# Design review: a minibinder against a SnoaL-like domain-containing protein

The target was a bacterial SnoaL-like domain-containing protein.

Target sequence: MNANEELIQKFYTAFQNKDGQTMVSLYHPEIQFEDPAFGKLTGKEAGAMWLMLLERSQNLTIRFSNIKANDTEGSANWEADYSFSKTGRLVQNKIQAKFTFKDGKIIQHKDQFSMWKWLGMAMGPIGYLLGWWPALGNKVKKEAITGLQLYMKRKRM

Starting binder sequence: SSPDTRLIYGILDAWQRQAGKDGKPIALENVRIARGFLDRIDNGDDSDEAMYGIADAMQAVIDILMAHAREKARQ

Computed backbone of the complex, before any changes:
Amino acid sequence: MNANEELIQKFYTAFQNKDGQTMVSLYHPEIQFEDPAFGKLTGKEAGAMWLMLLERSQNLTIRFSNIKANDTEGSANWEADYSFSKTGRLVQNKIQAKFTFKDGKIIQHKDQFSMWKWLGMAMGPIGYLLGWWPALGNKVKKEAITGLQLYMKRKRM
Amino acid sequence: SSPDTRLIYGILDAWQRQAGKDGKPIALENVRIARGFLDRIDNGDDSDEAMYGIADAMQAVIDILMAHAREKARQ
Repeated sequence: MNANEELIQKFYTAFQNKDGQTMVSLYHPEIQFEDPAFGKLTGKEAGAMWLMLLERSQNLTIRFSNIKANDTEGSANWEADYSFSKTGRLVQNKIQAKFTFKDGKIIQHKDQFSMWKWLGMAMGPIGYLLGWWPALGNKVKKEAITGLQLYMKRKRM
Repeated sequence: SSPDTRLIYGILDAWQRQAGKDGKPIALENVRIARGFLDRIDNGDDSDEAMYGIADAMQAVIDILMAHAREKARQ
């Protein structure tokens, strides 16, 4: 396993162990993160998002596999099981992650998953029917961003 | 009303007709509840109550109508 593959494995092992500080320490200060729910996050926002998720989640289980990397790029698959707080429904989200590296740190991290499938799990079968409806998706995204902004203010980040 | 909102009103109209044909008063009540939330959303309400309330009410309608359809298929 090369150094960048070890970096990815350390990131997800820390995630499994609820060790958000280690996860953040593996990010370059100029980290650029993106996923379908939060959009683009940079710098301290990216680390704060993971810390917030670990602090607020109950029964979060992480699995990962298929780690691959070279000197510049990496990828992995990971899955998260948790309860969506607004509905109490179980979400089993399957995510493909892509990475780039600089100075022995992760500098770009893109998580890709289906927002439509996520809505179906989080909202119930009606979420599959209404997954095309921008008002629903935008509400969930707005809540994610607002929640992060309030978390960072409360933690003085 | 936006084109997206008109589509959802159309779905509720079709479900109201189906629930009436199936004799499902709880489904009819949930159609009325969902329509009320949709009216609020159409007027700019983005609260949790309106957005998650319409989802819950519509899910209740689907659950009732699908259970009825499954029962008829066994007969």

Every structure and effect on binding described here was computed, and each is a plausible estimate rather than a measurement.

## Helix 3 and the loop before it

The first step, Q59W, replaced a binder glutamine in helix 3 that lay against target Pro125 and Ile126 and hydrogen-bonded to the Ile126 backbone. It scored below the starting design, which remained the parent sequence. The variant could not be placed reliably, but losing that hydrogen bond may have mattered.

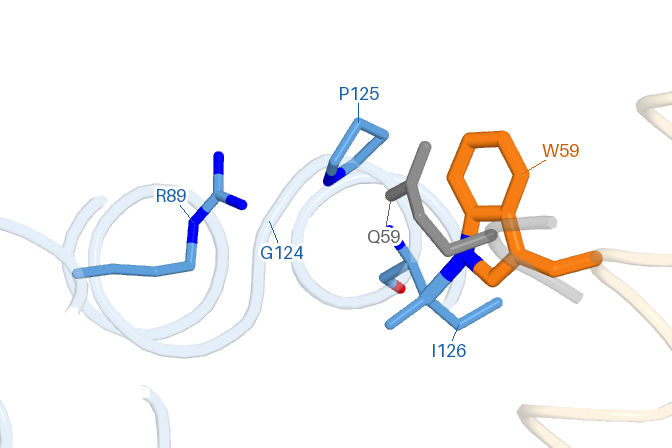
Q59W near target Pro125 and Ile126, with the old side chain gray, the new one orange and target residues blue. Each close-up shows one of several predicted models, with close polar atoms joined by dashes; some don't hold up in repeat predictions, and the text doesn't count them.

S47D changed a loop serine that only grazed target Lys139. The mutation was predicted to be harmful. Its binding geometry was uncertain, and the contacts did not explain why an acid fared poorly near a lysine.

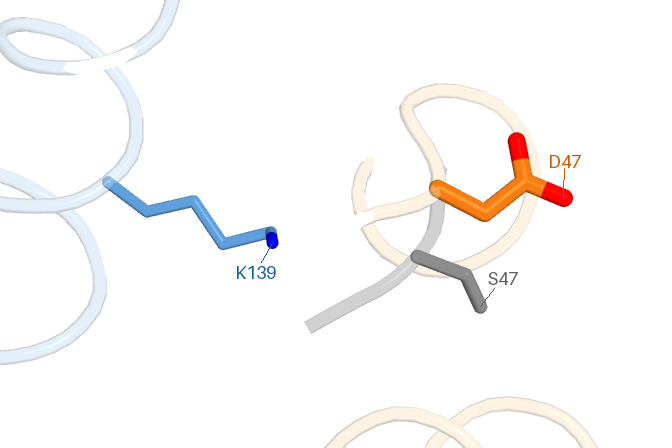
S47D beside target Lys139.

M51R put arginine in place of a helix 3 methionine nestled among target Trp133, Ala135, Leu136 and Lys139. This was predicted to destabilize the complex. No dependable pose emerged; a positive charge probably suited neither the nonpolar surroundings nor the nearby lysine.

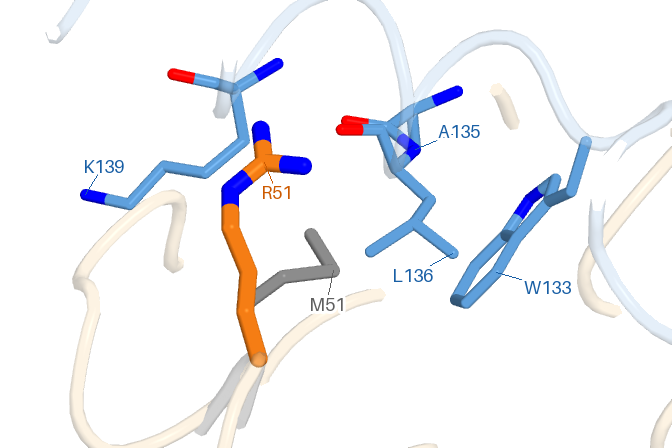
M51R overlaid on the parent pose, with target Trp133, Ala135, Leu136 and Lys139.

The next step combined D46T, I54W and Q59Y. In the binder's loop, Asp46 had made a backbone hydrogen bond to target Lys139 and a salt bridge with Lys142. Binder Ile54 had brushed target Trp133, and Gln59 had met target Pro125 and Ile126. The combination scored below the parent sequence and had no clear placement. Lost polar contacts or added aromatic bulk could have been responsible.

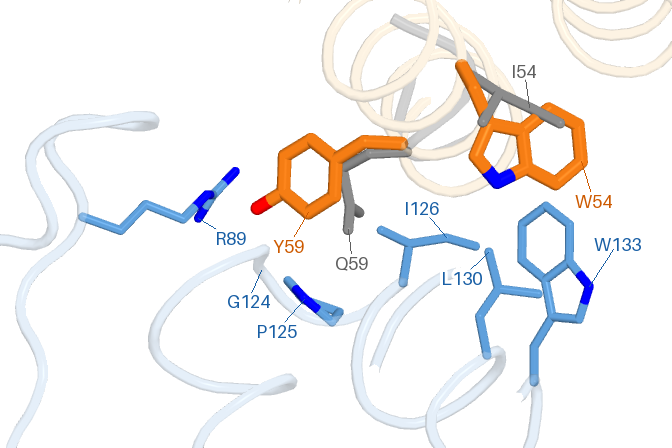
Q59Y and I54W overlaid on the parent pose, with target Pro125, Ile126 and Trp133.

D48Y exchanged a helix 3 aspartate that formed salt bridges with target Lys86 and Lys139 while sitting near the like-charged Glu143. Tyrosine was predicted to be harmful. Its contacts were unresolved, though a large ring may have fitted this charged patch poorly.

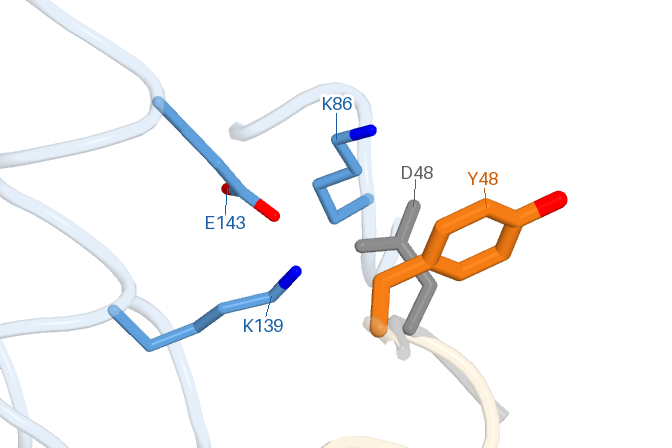
D48Y overlaid on the parent pose, with target Lys86, Lys139 and Glu143.

Farther along helix 3, M66R altered a methionine with no consistent target contact. The variant scored below the parent sequence. Its pose was uncertain, and no lost contact accounted for the result.

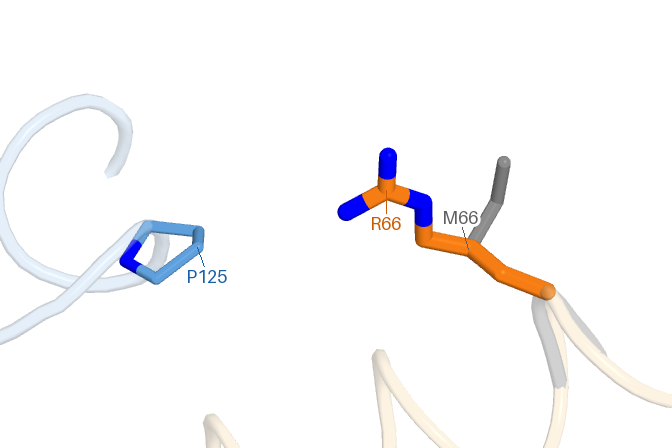
M66R overlaid on the parent pose, with target Pro125.

D48E lengthened the binder's acid among target Lys86, Lys139 and Glu143 by one methylene group. It was predicted to destabilize the complex, and gave no trustworthy pose. Since the charge was unchanged, side-chain length or flexibility probably mattered here.

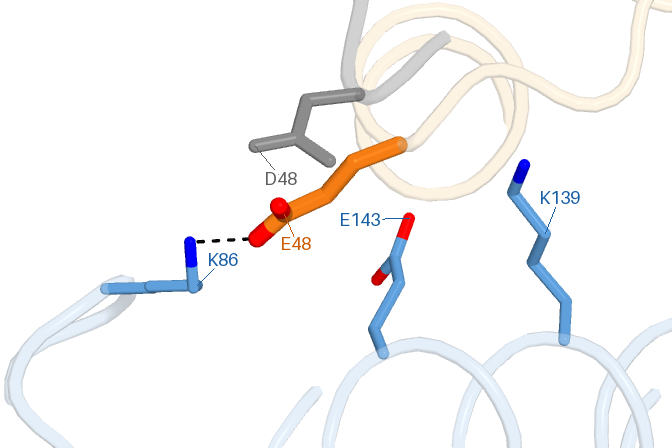
D48E among target Lys86, Lys139 and Glu143.

M58F placed a ring where a helix 3 methionine had rested on target Ile126 and Leu130. Phenylalanine scored below methionine. Its contacts could not be assigned, but a rigid ring may have followed this aliphatic surface less well than a flexible chain.

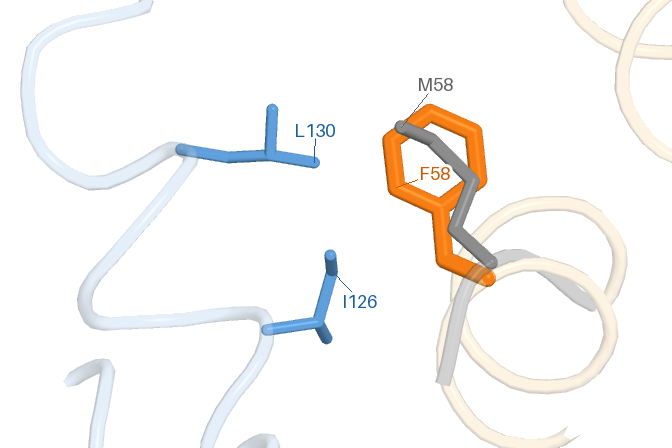
M58F overlaid on the parent pose, with target Ile126 and Leu130.

L7F, D48K and Q59F came together, changing the helix 1 leucine on target Trp132, the aspartate paired with target Lys86 and Lys139, and the glutamine bonded to target Ile126. The set was predicted to be harmful and left the pose in doubt. Repulsion between lysines was one possible cause, though no mutation was isolated.

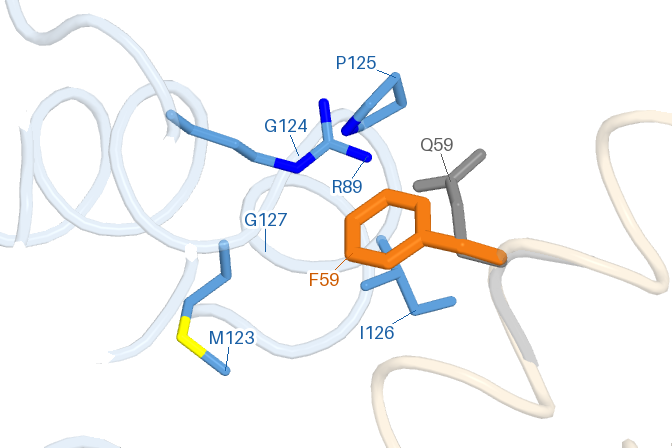
Q59F overlaid on the parent pose, with target Met123, Pro125 and Ile126.

I54G removed a helix 3 side chain that lightly touched target Trp133. The result scored below the parent sequence, still the starting design, and had no reliable placement. Glycine may have loosened the helix and left a gap in its packing.

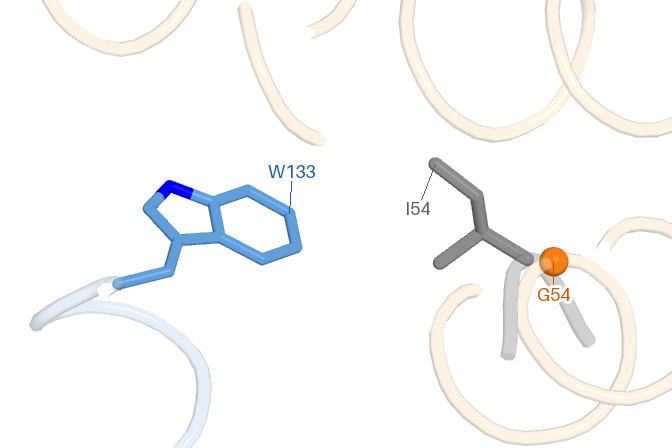
I54G overlaid on the parent pose, with target Trp133.

## Helices 1 and 2 at the target's tryptophans

D4M replaced a helix 1 aspartate that leaned on target Trp132. It was predicted to stabilize the complex and entered the parent sequence. Binder Met4 reached target Leu129 and Trp133, while binder Leu7 lost contact with Trp132 and binder Met51 with Trp133. Covering nonpolar surface with the longer side chain may have outweighed those losses.

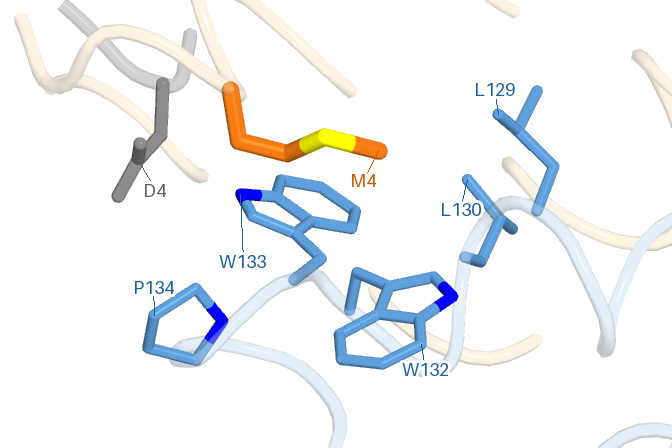
D4M near target Leu129, Trp132 and Trp133.

W15I, I41W and Q59V made one change in each binder helix. Trp15 had skimmed target Ile126, Ile41 had pressed against target Trp133, and Gln59 had hydrogen-bonded to the target's Ile126 backbone. This step scored far below the parent sequence, with no credible pose. Crowding near Trp133, a lost hydrogen bond or disturbed binder packing could each have contributed.

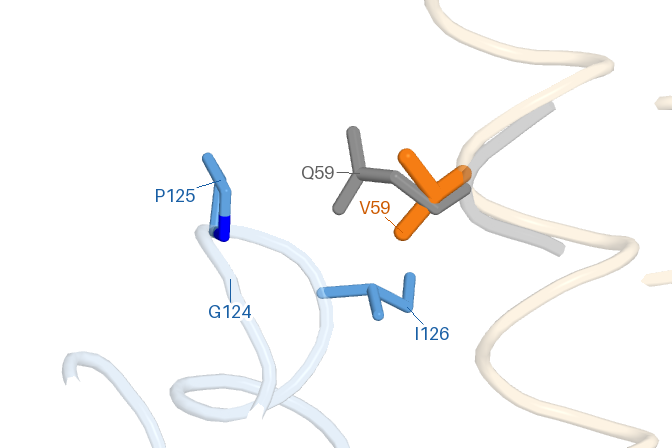
Q59V overlaid on the parent pose, with target Gly124, Pro125 and Ile126.

L7R introduced a charge at a helix 1 leucine that by then had no regular partner on the target. Arginine was predicted to be harmful in this background. The pose was unresolved, and the contacts offered no explanation.

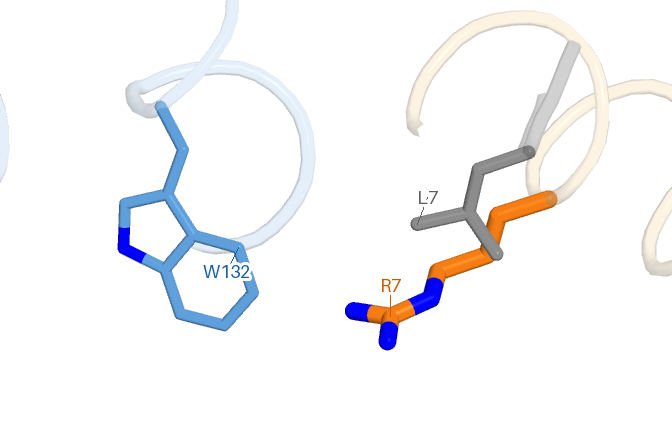
L7R beside target Trp132.

## The middle of the interface and its flanks

A55L enlarged a helix 3 alanine that scarcely reached target Met123, Ile126 and Leu130. The mutation was predicted to stabilize the complex greatly and was carried forward. The leucine settled against target Met123, Ile126 and Leu136. Elsewhere, binder Met4, Trp15 and Met51 gained contacts with target Pro134, Leu129 and Trp133, respectively. Filling a hydrophobic gap probably helped seat the whole binder.

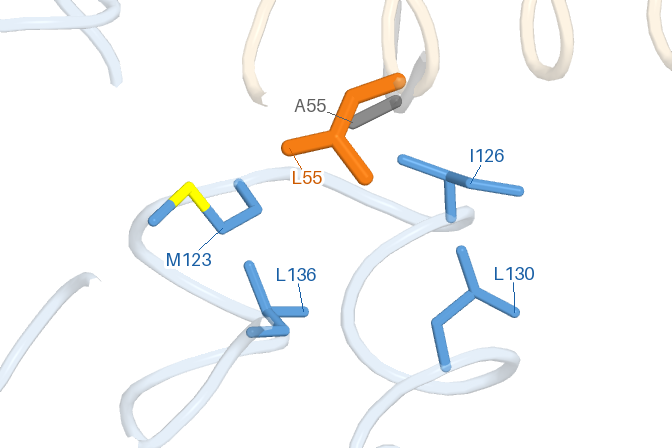
A55L among target Met123, Ile126, Leu130 and Leu136.

M4D, L7R and D48N followed as one step. In the parent sequence, Met4 now touched target Trp132 and Pro134, Leu7 again touched Trp132, and Asp48 bridged target Lys86 and Lys139 near Glu143. The trio was predicted to be helpful and was kept, undoing D4M.

Binder Asp4 lay against target Trp132 and Trp133, Arg7 met Trp132, and Asn48 hydrogen-bonded to target Lys139 and Glu143. Binder Ile8 and Ile62 gained contacts with target Trp132 and Ile126, respectively. Binder Tyr52 and Leu55 both parted from target Met123, and Tyr52 also from target Lys86. Asparagine may have turned repulsion from Glu143 into a hydrogen bond, but its share could not be separated. Arg7 had scored below leucine earlier, so it either suited this background or was offset by the other mutations.

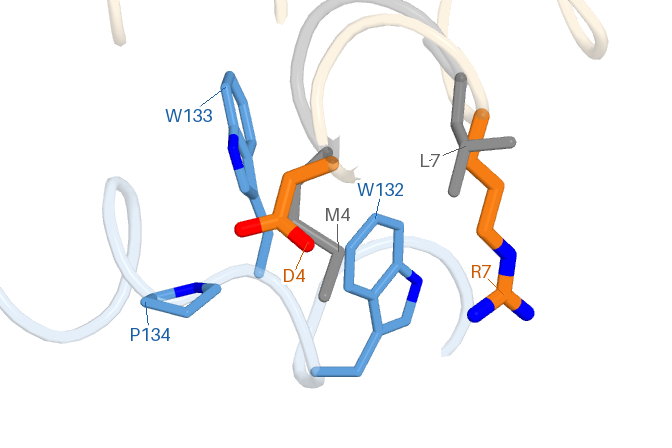
M4D and L7R near target Trp132, Trp133 and Pro134.

I54P substituted proline for the helix 3 isoleucine, which now sat against target Trp133. It was predicted to destabilize the complex severely. No reliable pose was found, probably because proline, lacking a backbone hydrogen-bond donor, distorted the helix that carried much of the interface.

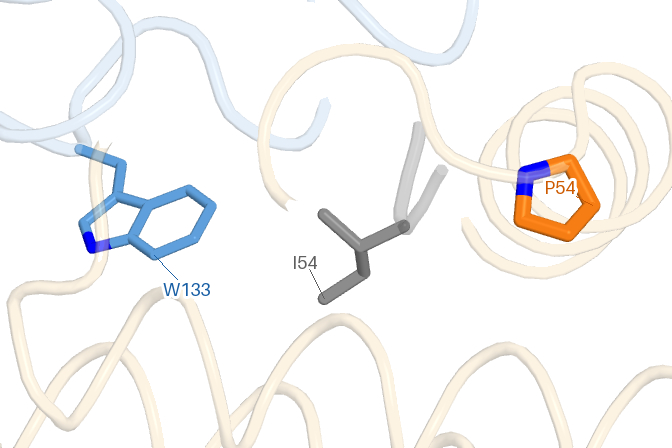
I54P overlaid on the parent pose, with target Trp133.

L55K swapped the binder leucine, then in contact with target Leu136, for lysine. It scored below the parent sequence. The lysine lay along target Ile126 instead, and its charge was likely costly on this nonpolar surface.

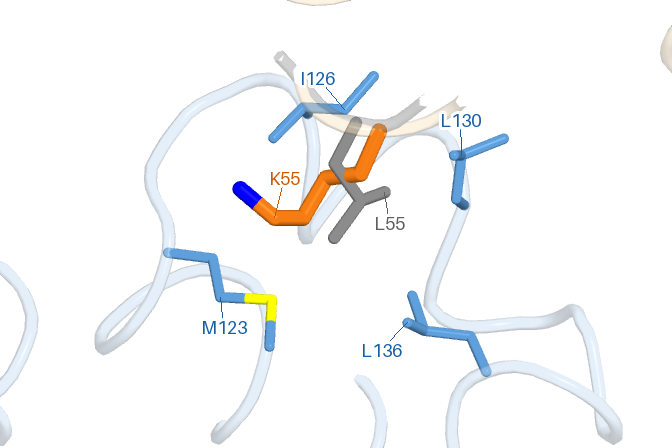
L55K among target Met123, Ile126, Leu130 and Leu136.

R7V, I8L and N48T changed the arginine on target Trp132, the isoleucine against target Leu130, Trp132 and Trp133, and the asparagine bonded to target Lys139 and Glu143. Together they were predicted to be harmful. Binder Val7 and Leu8 kept the same partners, but Thr48 bonded only to Glu143, and binder Ile54 lost contact with Trp133. Either loss might have contributed, and no single mutation could be blamed.

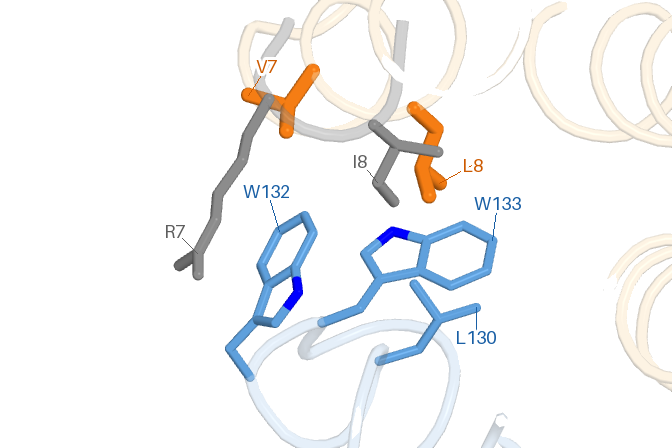
I8L and R7V near target Leu130, Trp132 and Trp133.

I54L moved the branch point of the helix 3 side chain resting on target Trp133. Leucine was predicted to stabilize the complex and was retained. It still met Trp133, while neighbouring binder Leu55 shifted from target Leu136 to Ile126. Leucine's shape, or its greater preference for helices, may have improved the fit.

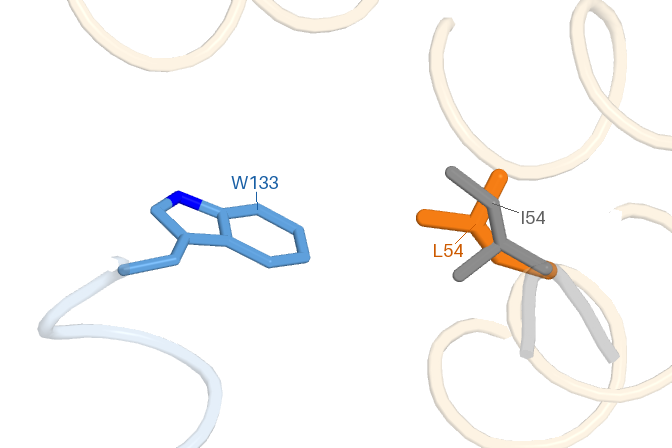
I54L beside target Trp133.

## The interface as a whole

The best design carried L7R, D48N, I54L and A55L. It scored far above the starting design, and its interface was predicted with confidence.

Final binder sequence: SSPDTRRIYGILDAWQRQAGKDGKPIALENVRIARGFLDRIDNGDDSNEAMYGLLDAMQAVIDILMAHAREKARQ

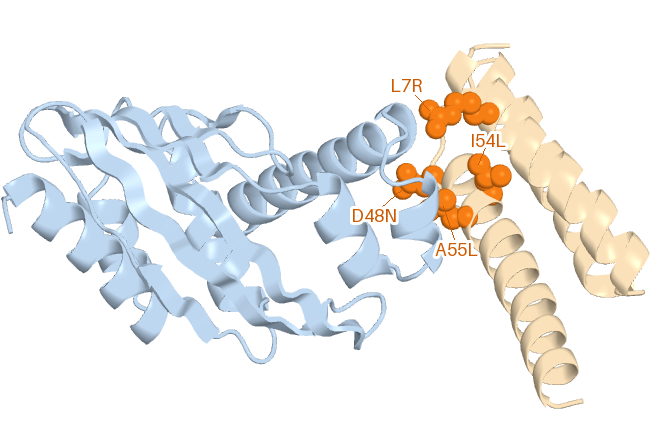
The final complex, with the target pale blue, the binder pale orange and side chains that differ from the start as orange spheres.

The predictions favored a largely aliphatic face on binder helix 3: Met51 against target Trp133, Ala135, Leu136 and Lys139, Leu54 on Trp133, and Leu55, Met58 and Ile62 around target Ile126. Leucine at position 55 gave the largest predicted gain of any single mutation. Binder Asp4, Arg7, Ile8, Leu38 and Ile41 surrounded the target's Trp132 and Trp133, while binder Ile11 and Trp15 covered target Leu129. The best choices at positions 4 and 7 remained unsettled.

At the polar edges, the favored design used hydrogen bonds: binder Asn48 to target Lys139 and Glu143, the Asp46 backbone to Lys139, Tyr52 to Glu143, and Gln59 to the target's Ile126 backbone. A short polar side chain appeared to suit position 48, and every variant lacking Gln59 scored below its parent sequence, although only tryptophan was tested there alone.

The predictions argued against positive charge at binder positions 51 and 55, glycine or proline at 54, longer side chains at 48, and aromatic rings at 58 and 59. They also disfavored S47D and M66R, for reasons the contacts did not reveal.